User: How does this minibinder sit on its target, an SCP2 sterol-binding domain-containing protein from Deinococcus?

Starting design: MRRLSRENVEYLREALEELTEFVRRYRRRGSGSAMRVFPGYDPEILNIILKLIREIRRRLRENFRR

Target: MSPYRDAAHLQAILERVFRRGYAGDEAGLILRQRLAVAFVISDPDLHARVDGRDGQTVQVTFGPEAASLPADLTFRMAGDAAHPFWLGELNPMTAMTQGRLRIGGSLIRAIALSPTLPHLQRAYREEYAASPGRETVR

Predicted starting complex, target first:
């Protein structure tokens, strides 16, 4: 049913994804553009924020702390859209026209970030496989 | 059946305005000057924008058809 057990499950996955996905050279675009990017998920409710504004390191925050800080771009979606999106199964353009994704801030800048997406999706596939929504207890 | 919510319709209209304004400014400067406006210009980005404009227009037309 839901791909995530709860908000804590989703947060743990995304924390690992962002740590891997913005490591090294993959962080370059966020850092060079000094961007703060927010992901606002519903069902389960989670606010995540990836902050490259200092140009040196990516800072990741979640929950009310993340929600209290400004973002240059915001990606809003429900968990049942977030999962296929992060898997690489739901095209962002398709999600937008289906009403499953809203992008706040400059849409041009959001599209320009698309080259960073495959690295994050690869990390997500691996991290979700390591901690799936249903227990792997057999 | 395929109706978008009122909020989603307004969002898509705003997105369409932003995208079409970008393309208009891009074309006014000419294709030969694209490099000056966008250092590191990537033609794939423009193609994505054009496809999205077409899809949003198509989706809005379908949503308001009878």
């Amino acid at each position: 049913m839901s791909p995530y057990r709860d908000a804590a499950h989703l947060q743990a996955i995304l924390e690992r994804v962002f740590r891997r996905g913005y490591a090294g050279d993959e962080a370059g675009l966020i850092l060079r553009q000094r961007l703060a990017v927010a992901f606002v998920i519903s069902d389960p409710d989670l606010h995540a924020r990836v902050d490259g504004r200092d140009g040196q390191t990516v800072q990741v925050t979640f929950g009310p702390e993340a929600a209290s800080l400004p973002a240059d771009l915001t990606f809003r979606m429900a968990g049942d859209a977030a999962h296929p999106f992060w898997l690489g199964e739901l095209n962002p353009m398709t999600a937008m026209t289906q009403g499953r994704l809203r992008i706040g801030g400059s849409l041009i800048r959001a599209i320009a970030l698309s080259p960073t997406l495959p690295h994050l999706q690869r990390a997500y596939r691996e991290e979700y496989a390591a901690s799936p929504g249903r227990e792997t207890v057999r | 059946m395929r109706r978008l919510s009122r909020e989603n319709v307004e969002y898509l209209r705003e997105a369409l305005e932003e995208l079409t304004e970008f393309v208009r400014r891009y074309r006014r400067r000419g294709s030969g000057s694209a490099m000056r406006v966008f250092p590191g210009y990537d033609p794939e980005i423009l193609n994505i924008i054009l496809k999205l404009i077409r899809e949003i227009r198509r989706r809005l037309r379908e949503n308001f058809r009878r």

Reply: The structures are modeled, so every effect on binding here is a prediction, not a measurement. Residues numbered above 90 are the target's; the rest are the binder's unless specified.

Along binder helix 1, N8 and Y11 meet R102, L12 meets T97, E18 and L19 meet L107, and F22 meets I108. Helix 3 lies against M93, M96, T97, I108 and I111. Each step mutates the best design so far, the parent.

User: What does N8Q/K51E/E55L do? N8 touches G99 and hydrogen-bonds to R102, K51 touches M93, and E55 grazes T97.

Reply: Predicted binding is about the same, so the parent stays. Q8 hydrogen-bonds to the G99 backbone instead, while E51 and L55 touch M93. One hydrogen bond may substitute for the other.

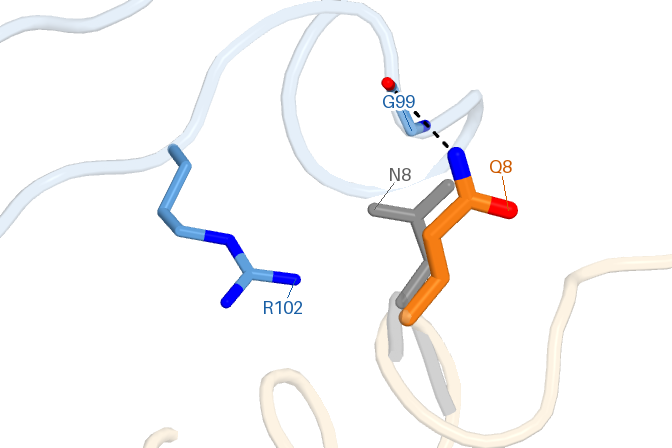
N8Q is shown with the old side chain gray, the new one orange, and target G99 and R102 blue. These views use one predicted model apiece and draw its polar contacts as dashes; only those that persist from model to model count as bonds in the text.

User: And E7W/Y11W/E18V? E7 grazes R102, Y11 lies against M96 and R102, and Y11 and E18 hydrogen-bond to the backbones of I103 and L107, respectively.

Reply: This is predicted to bind far worse. No reliable pose emerges, though valine cannot make E18's hydrogen bond and tryptophan may not fit Y11's place.

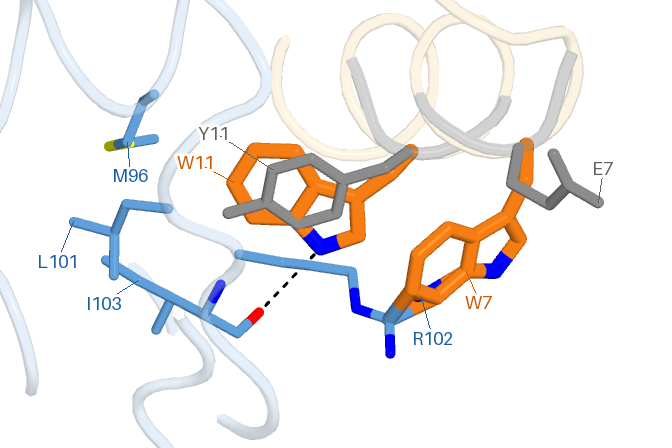
Y11W and E7W appear with target M96, L101, R102 and I103.

User: What about Y11L/E18L/F22I, changing those two backbone partners and a contact with I108?

Reply: Predicted binding is much weaker, and the binder cannot be placed with confidence. Leucine side chains cannot hydrogen-bond, which may contribute.

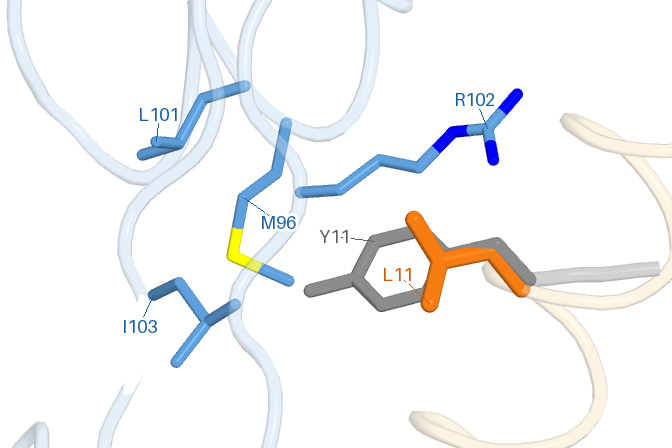
Y11L is overlaid on the parent's pose beside target M96, R102 and I103.

User: And Y41V/I48L/L52T? Loop residue Y41 has no lasting contact; in helix 3, I48 touches I111, and L52 touches M93 and M96.

Reply: This step is predicted to improve binding and becomes the parent. V41 grazes I108, L48 keeps I111, T52 keeps M93, and I45 gains P115. Helix 3 may seat better, but no single mutation can be credited.

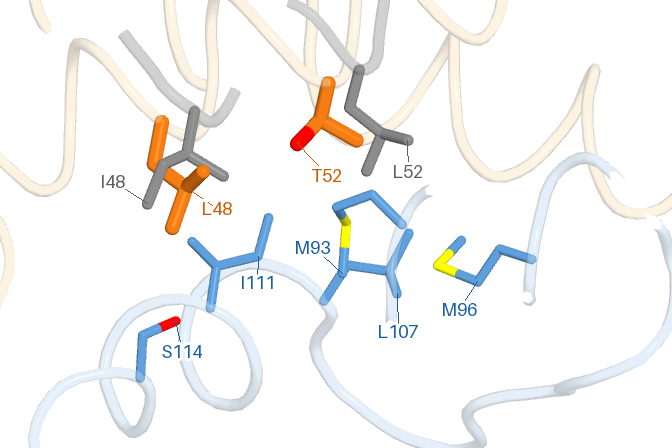
L52T and I48L appear with target M93, M96 and I111.

User: What of L4V/L12A/L19Q? Loop residue L4 skims T97 through G99, L12 touches T97, and L19 touches L107.

Reply: It is expected to be a much weaker binder, with no dependable pose. Shrinking L12 and making L19 polar probably erodes helix 1's hydrophobic face.

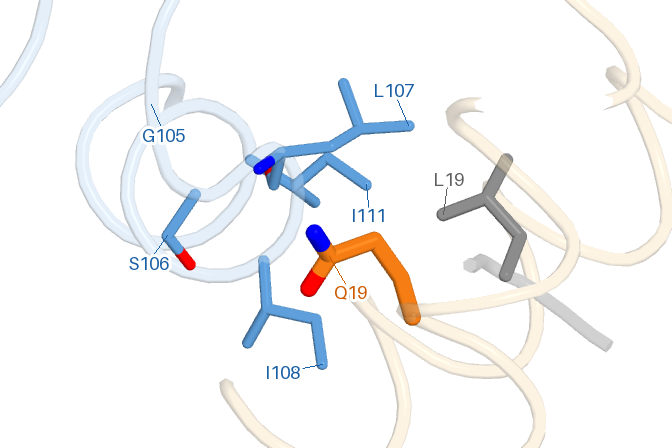
L19Q appears with target L107, I108 and I111.

User: And N8Y/L19A/F22Y? N8 hydrogen-bonds to R102, L19 touches L107, and F22 touches I108.

Reply: It is predicted to bind worse. Y8 hydrogen-bonds to the M96 and L101 backbones and Y22 keeps I108, but A19 hardly reaches L107, and L12 loses T97. Lost packing may outweigh the new bonds.

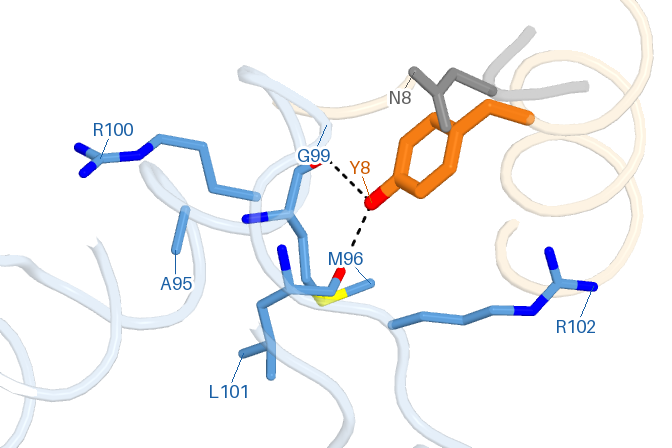
N8Y appears with target M96, G99, L101 and R102.

User: How about L4F/E7F/F22Q? L4 skims T97 through G99, E7 grazes R102, and F22 rests on I108.

Reply: These mutations are predicted to impair binding greatly. F4 finds no stable partner, F7 only brushes R102, and N8 loses its bond to R102. Q22 still meets I108, but an amide probably suits that hydrophobic side chain poorly.

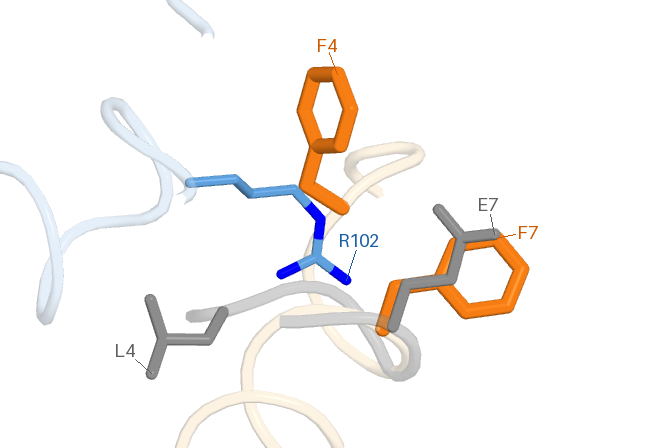
L4F and E7F appear near target R102, with the parent overlaid on the new pose.

User: And Y11F/L12N/I45Y? Y11 bonds to the I103 backbone, L12 touches T97, and I45 touches I111, A112 and P115.

Reply: Predicted binding is far weaker, with no trustworthy pose. Losing Y11's hydroxyl removes its side-chain hydrogen bonding, though polar N12 or bulky Y45 could also be responsible.

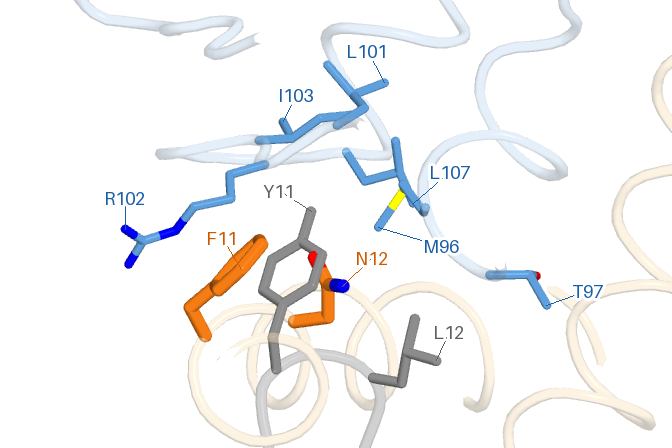
Y11F and L12N appear with target M96, T97, R102 and I103.

User: What does S33E/G40F/E55L do? S33 in helix 2 has no lasting contact, loop residue G40 skims target Q33 and A112, and E55 touches T97 and hydrogen-bonds to T94.

Reply: The result is expected to be a stronger binder and becomes the parent. F40 lies against target Q33, R109 and A112, L55 against M93 and T97, and E7 now against R102; binder E33 has no steady partner. Added nonpolar contact probably helps, although the earlier combination containing E55L made no clear difference.

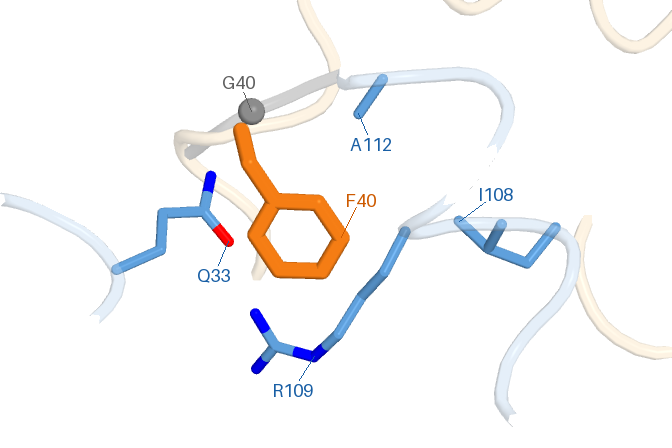
G40F appears with target Q33, I108, R109 and A112.

User: And E18S/F22L/T52I? E18 bonds to the L107 backbone, F22 touches I108, and T52 touches M93 and I111.

Reply: This is predicted to bind much worse. L22 and I52 keep those partners, but S18 only brushes I108, and I49 loses I108. Serine is probably too short for the backbone bond.

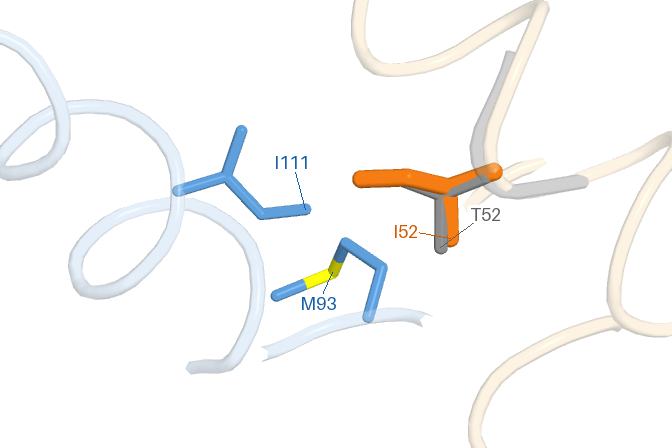
T52I appears with target M93 and I111.

User: What about E7D/N8Q/I53V? E7 forms a salt bridge with R102, N8 hydrogen-bonds to it, and I53 in helix 3 has no lasting contact.

Reply: Predicted binding hardly changes, so the parent stays. D7 keeps the salt bridge while Q8 shifts to G99, suggesting that N8's bond is dispensable.

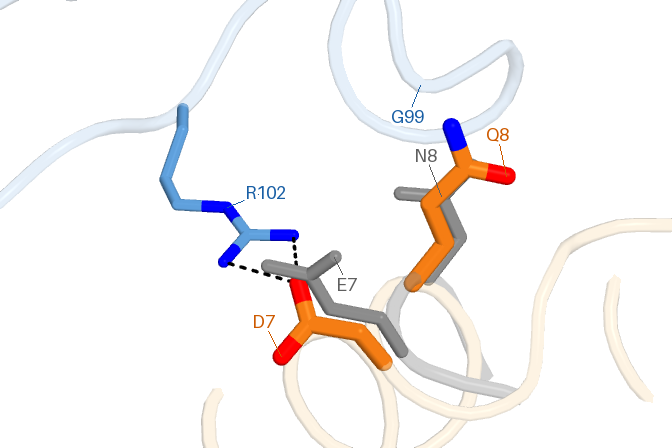
N8Q and E7D appear with target G99 and R102.

User: And N8Q/P39E/P43E? N8 bonds to R102; the prolines, in the loop and helix 3, make no stable contact.

Reply: It is predicted to bind about as well and is not adopted. Q8 grazes G99, and neither glutamate engages. F40 trades R109 for target R32, while E7 and T52 lose packing against R102 and I111, respectively, apparently at little net cost.

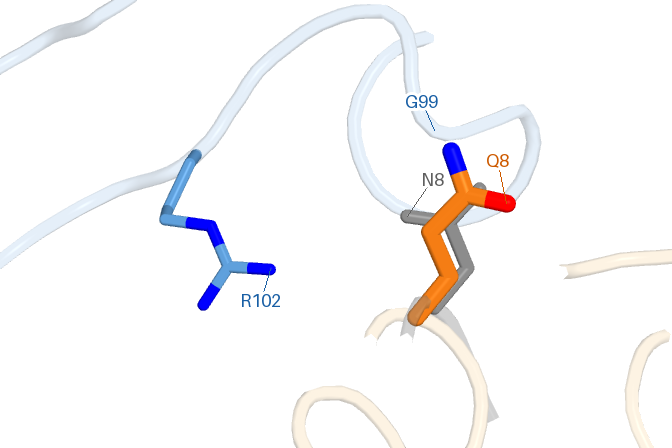
N8Q appears with target G99 and R102.

User: How about E7D/F40L/L55A? E7 pairs with R102, F40 touches target Q33, R109 and A112, and L55 touches M93 and T97.

Reply: Predicted binding is similar, and the parent stays. D7 hydrogen-bonds through its backbone to R102, L40 keeps target Q33 and A112, A55 keeps M93, and T52 loses I111. Smaller nonpolar side chains seem adequate at 40 and 55.

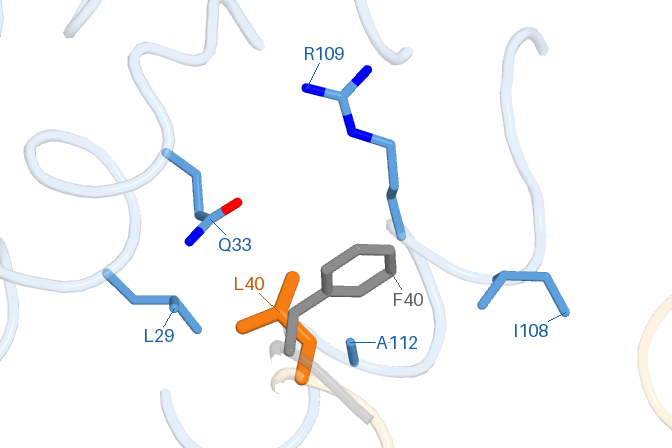
F40L appears with target Q33, R109 and A112.

User: And E7R/E18P/I49V? E7 pairs with R102, E18 bonds to the L107 backbone, and I49 touches I108 and I111.

Reply: This step is predicted to impair binding severely. V49 keeps both contacts, but R7 puts positive charge beside R102, and P18 merely skims I108. Repulsion, the lost bond and proline's strain on the helix could all contribute.

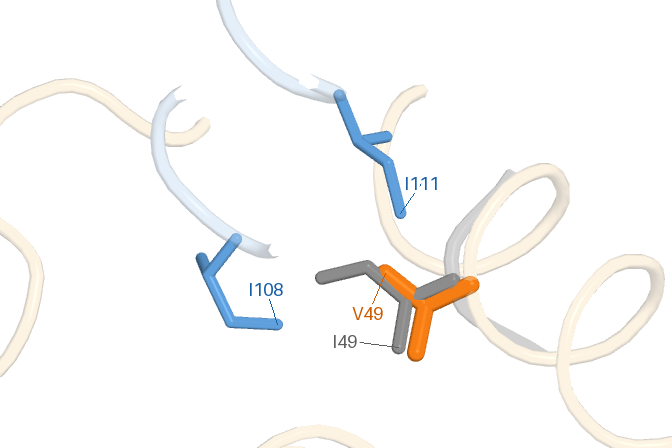
I49V appears with target I108 and I111.

User: What of F22Q/F40E/I45F? F22 touches I108, F40 touches target Q33, R109 and A112, and I45 touches A112 and P115.

Reply: It is expected to be a far weaker binder. Q22 keeps I108, F45 meets I108, I111 and A112, and binder E33 gains a salt bridge with R109, but E40 disengages. Losing hydrophobic side chains at 22 and 40 is a plausible cause.

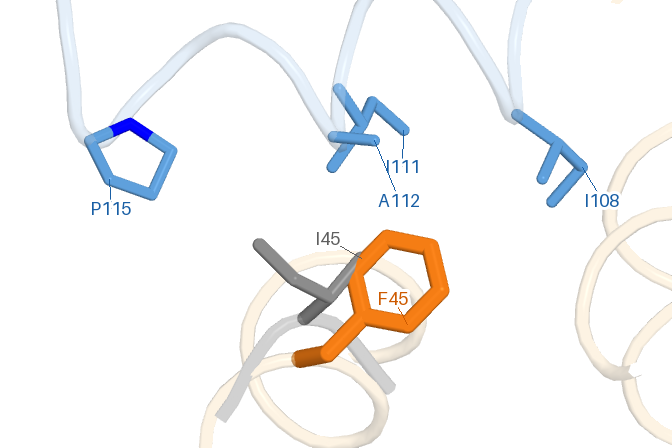
I45F appears with target I108, I111, A112 and P115.

User: And E7D/N8Q/L50K? E7 and N8 engage R102, while L50 in helix 3 has no lasting contact.

Reply: Predicted binding is essentially unchanged, so the parent stays. D7 keeps the salt bridge, Q8 brushes G99 and R102, and K50 finds no partner, probably leaving the main interface undisturbed.

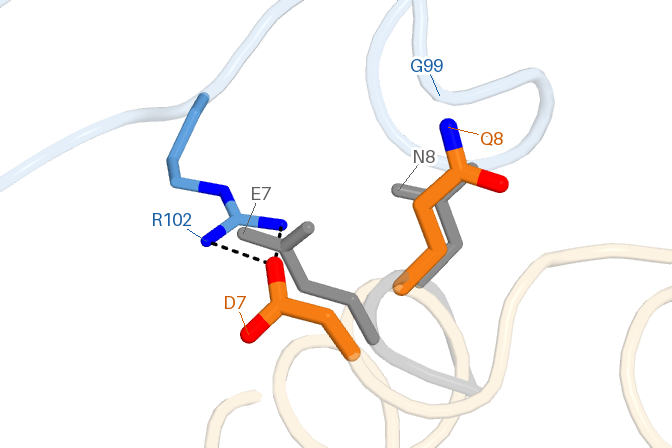
N8Q and E7D are drawn beside target G99 and R102.

User: Which design is best overall?

Reply: The one carrying S33E/G40F/Y41V/I48L/L52T/E55L is predicted to bind better than the start, with a confidently modeled interface.

Final design: MRRLSRENVEYLREALEELTEFVRRYRRRGSGEAMRVFPFVDPEILNLILKTIRLIRRRLRENFRR

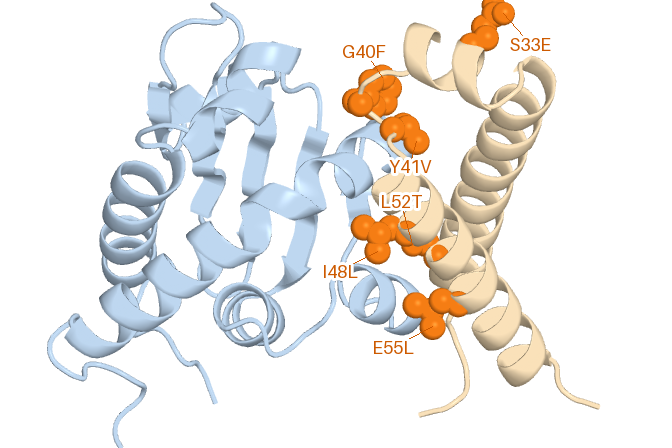
The whole final complex shows the target pale blue, the binder pale orange, and side chains changed from the start as orange spheres.

User: What does this target want from a binder?

Reply: The predictions favor hydrophobic coverage of M93, M96, L107, I108 and I111, plus hydrogen bonds to the target's backbone. Because mutations come in groups, each position's role is an inference.

On helix 1, they favor Y11 and E18 bonding to I103 and L107, with hydrophobic L12, L19 and F22 alongside. Every step changing any of these has weaker predicted binding. An acidic residue at 7 suits R102, and 8 accepts asparagine or glutamine.

Elsewhere, they favor phenylalanine or leucine at 40, aliphatic I45, L48 and I49, compact T52, and leucine or alanine at 55. They argue against removing the backbone bonds, shrinking helix 1's hydrophobic side chains, placing polar residues at 12, 19, 22 or 40, and bringing positive charge near R102.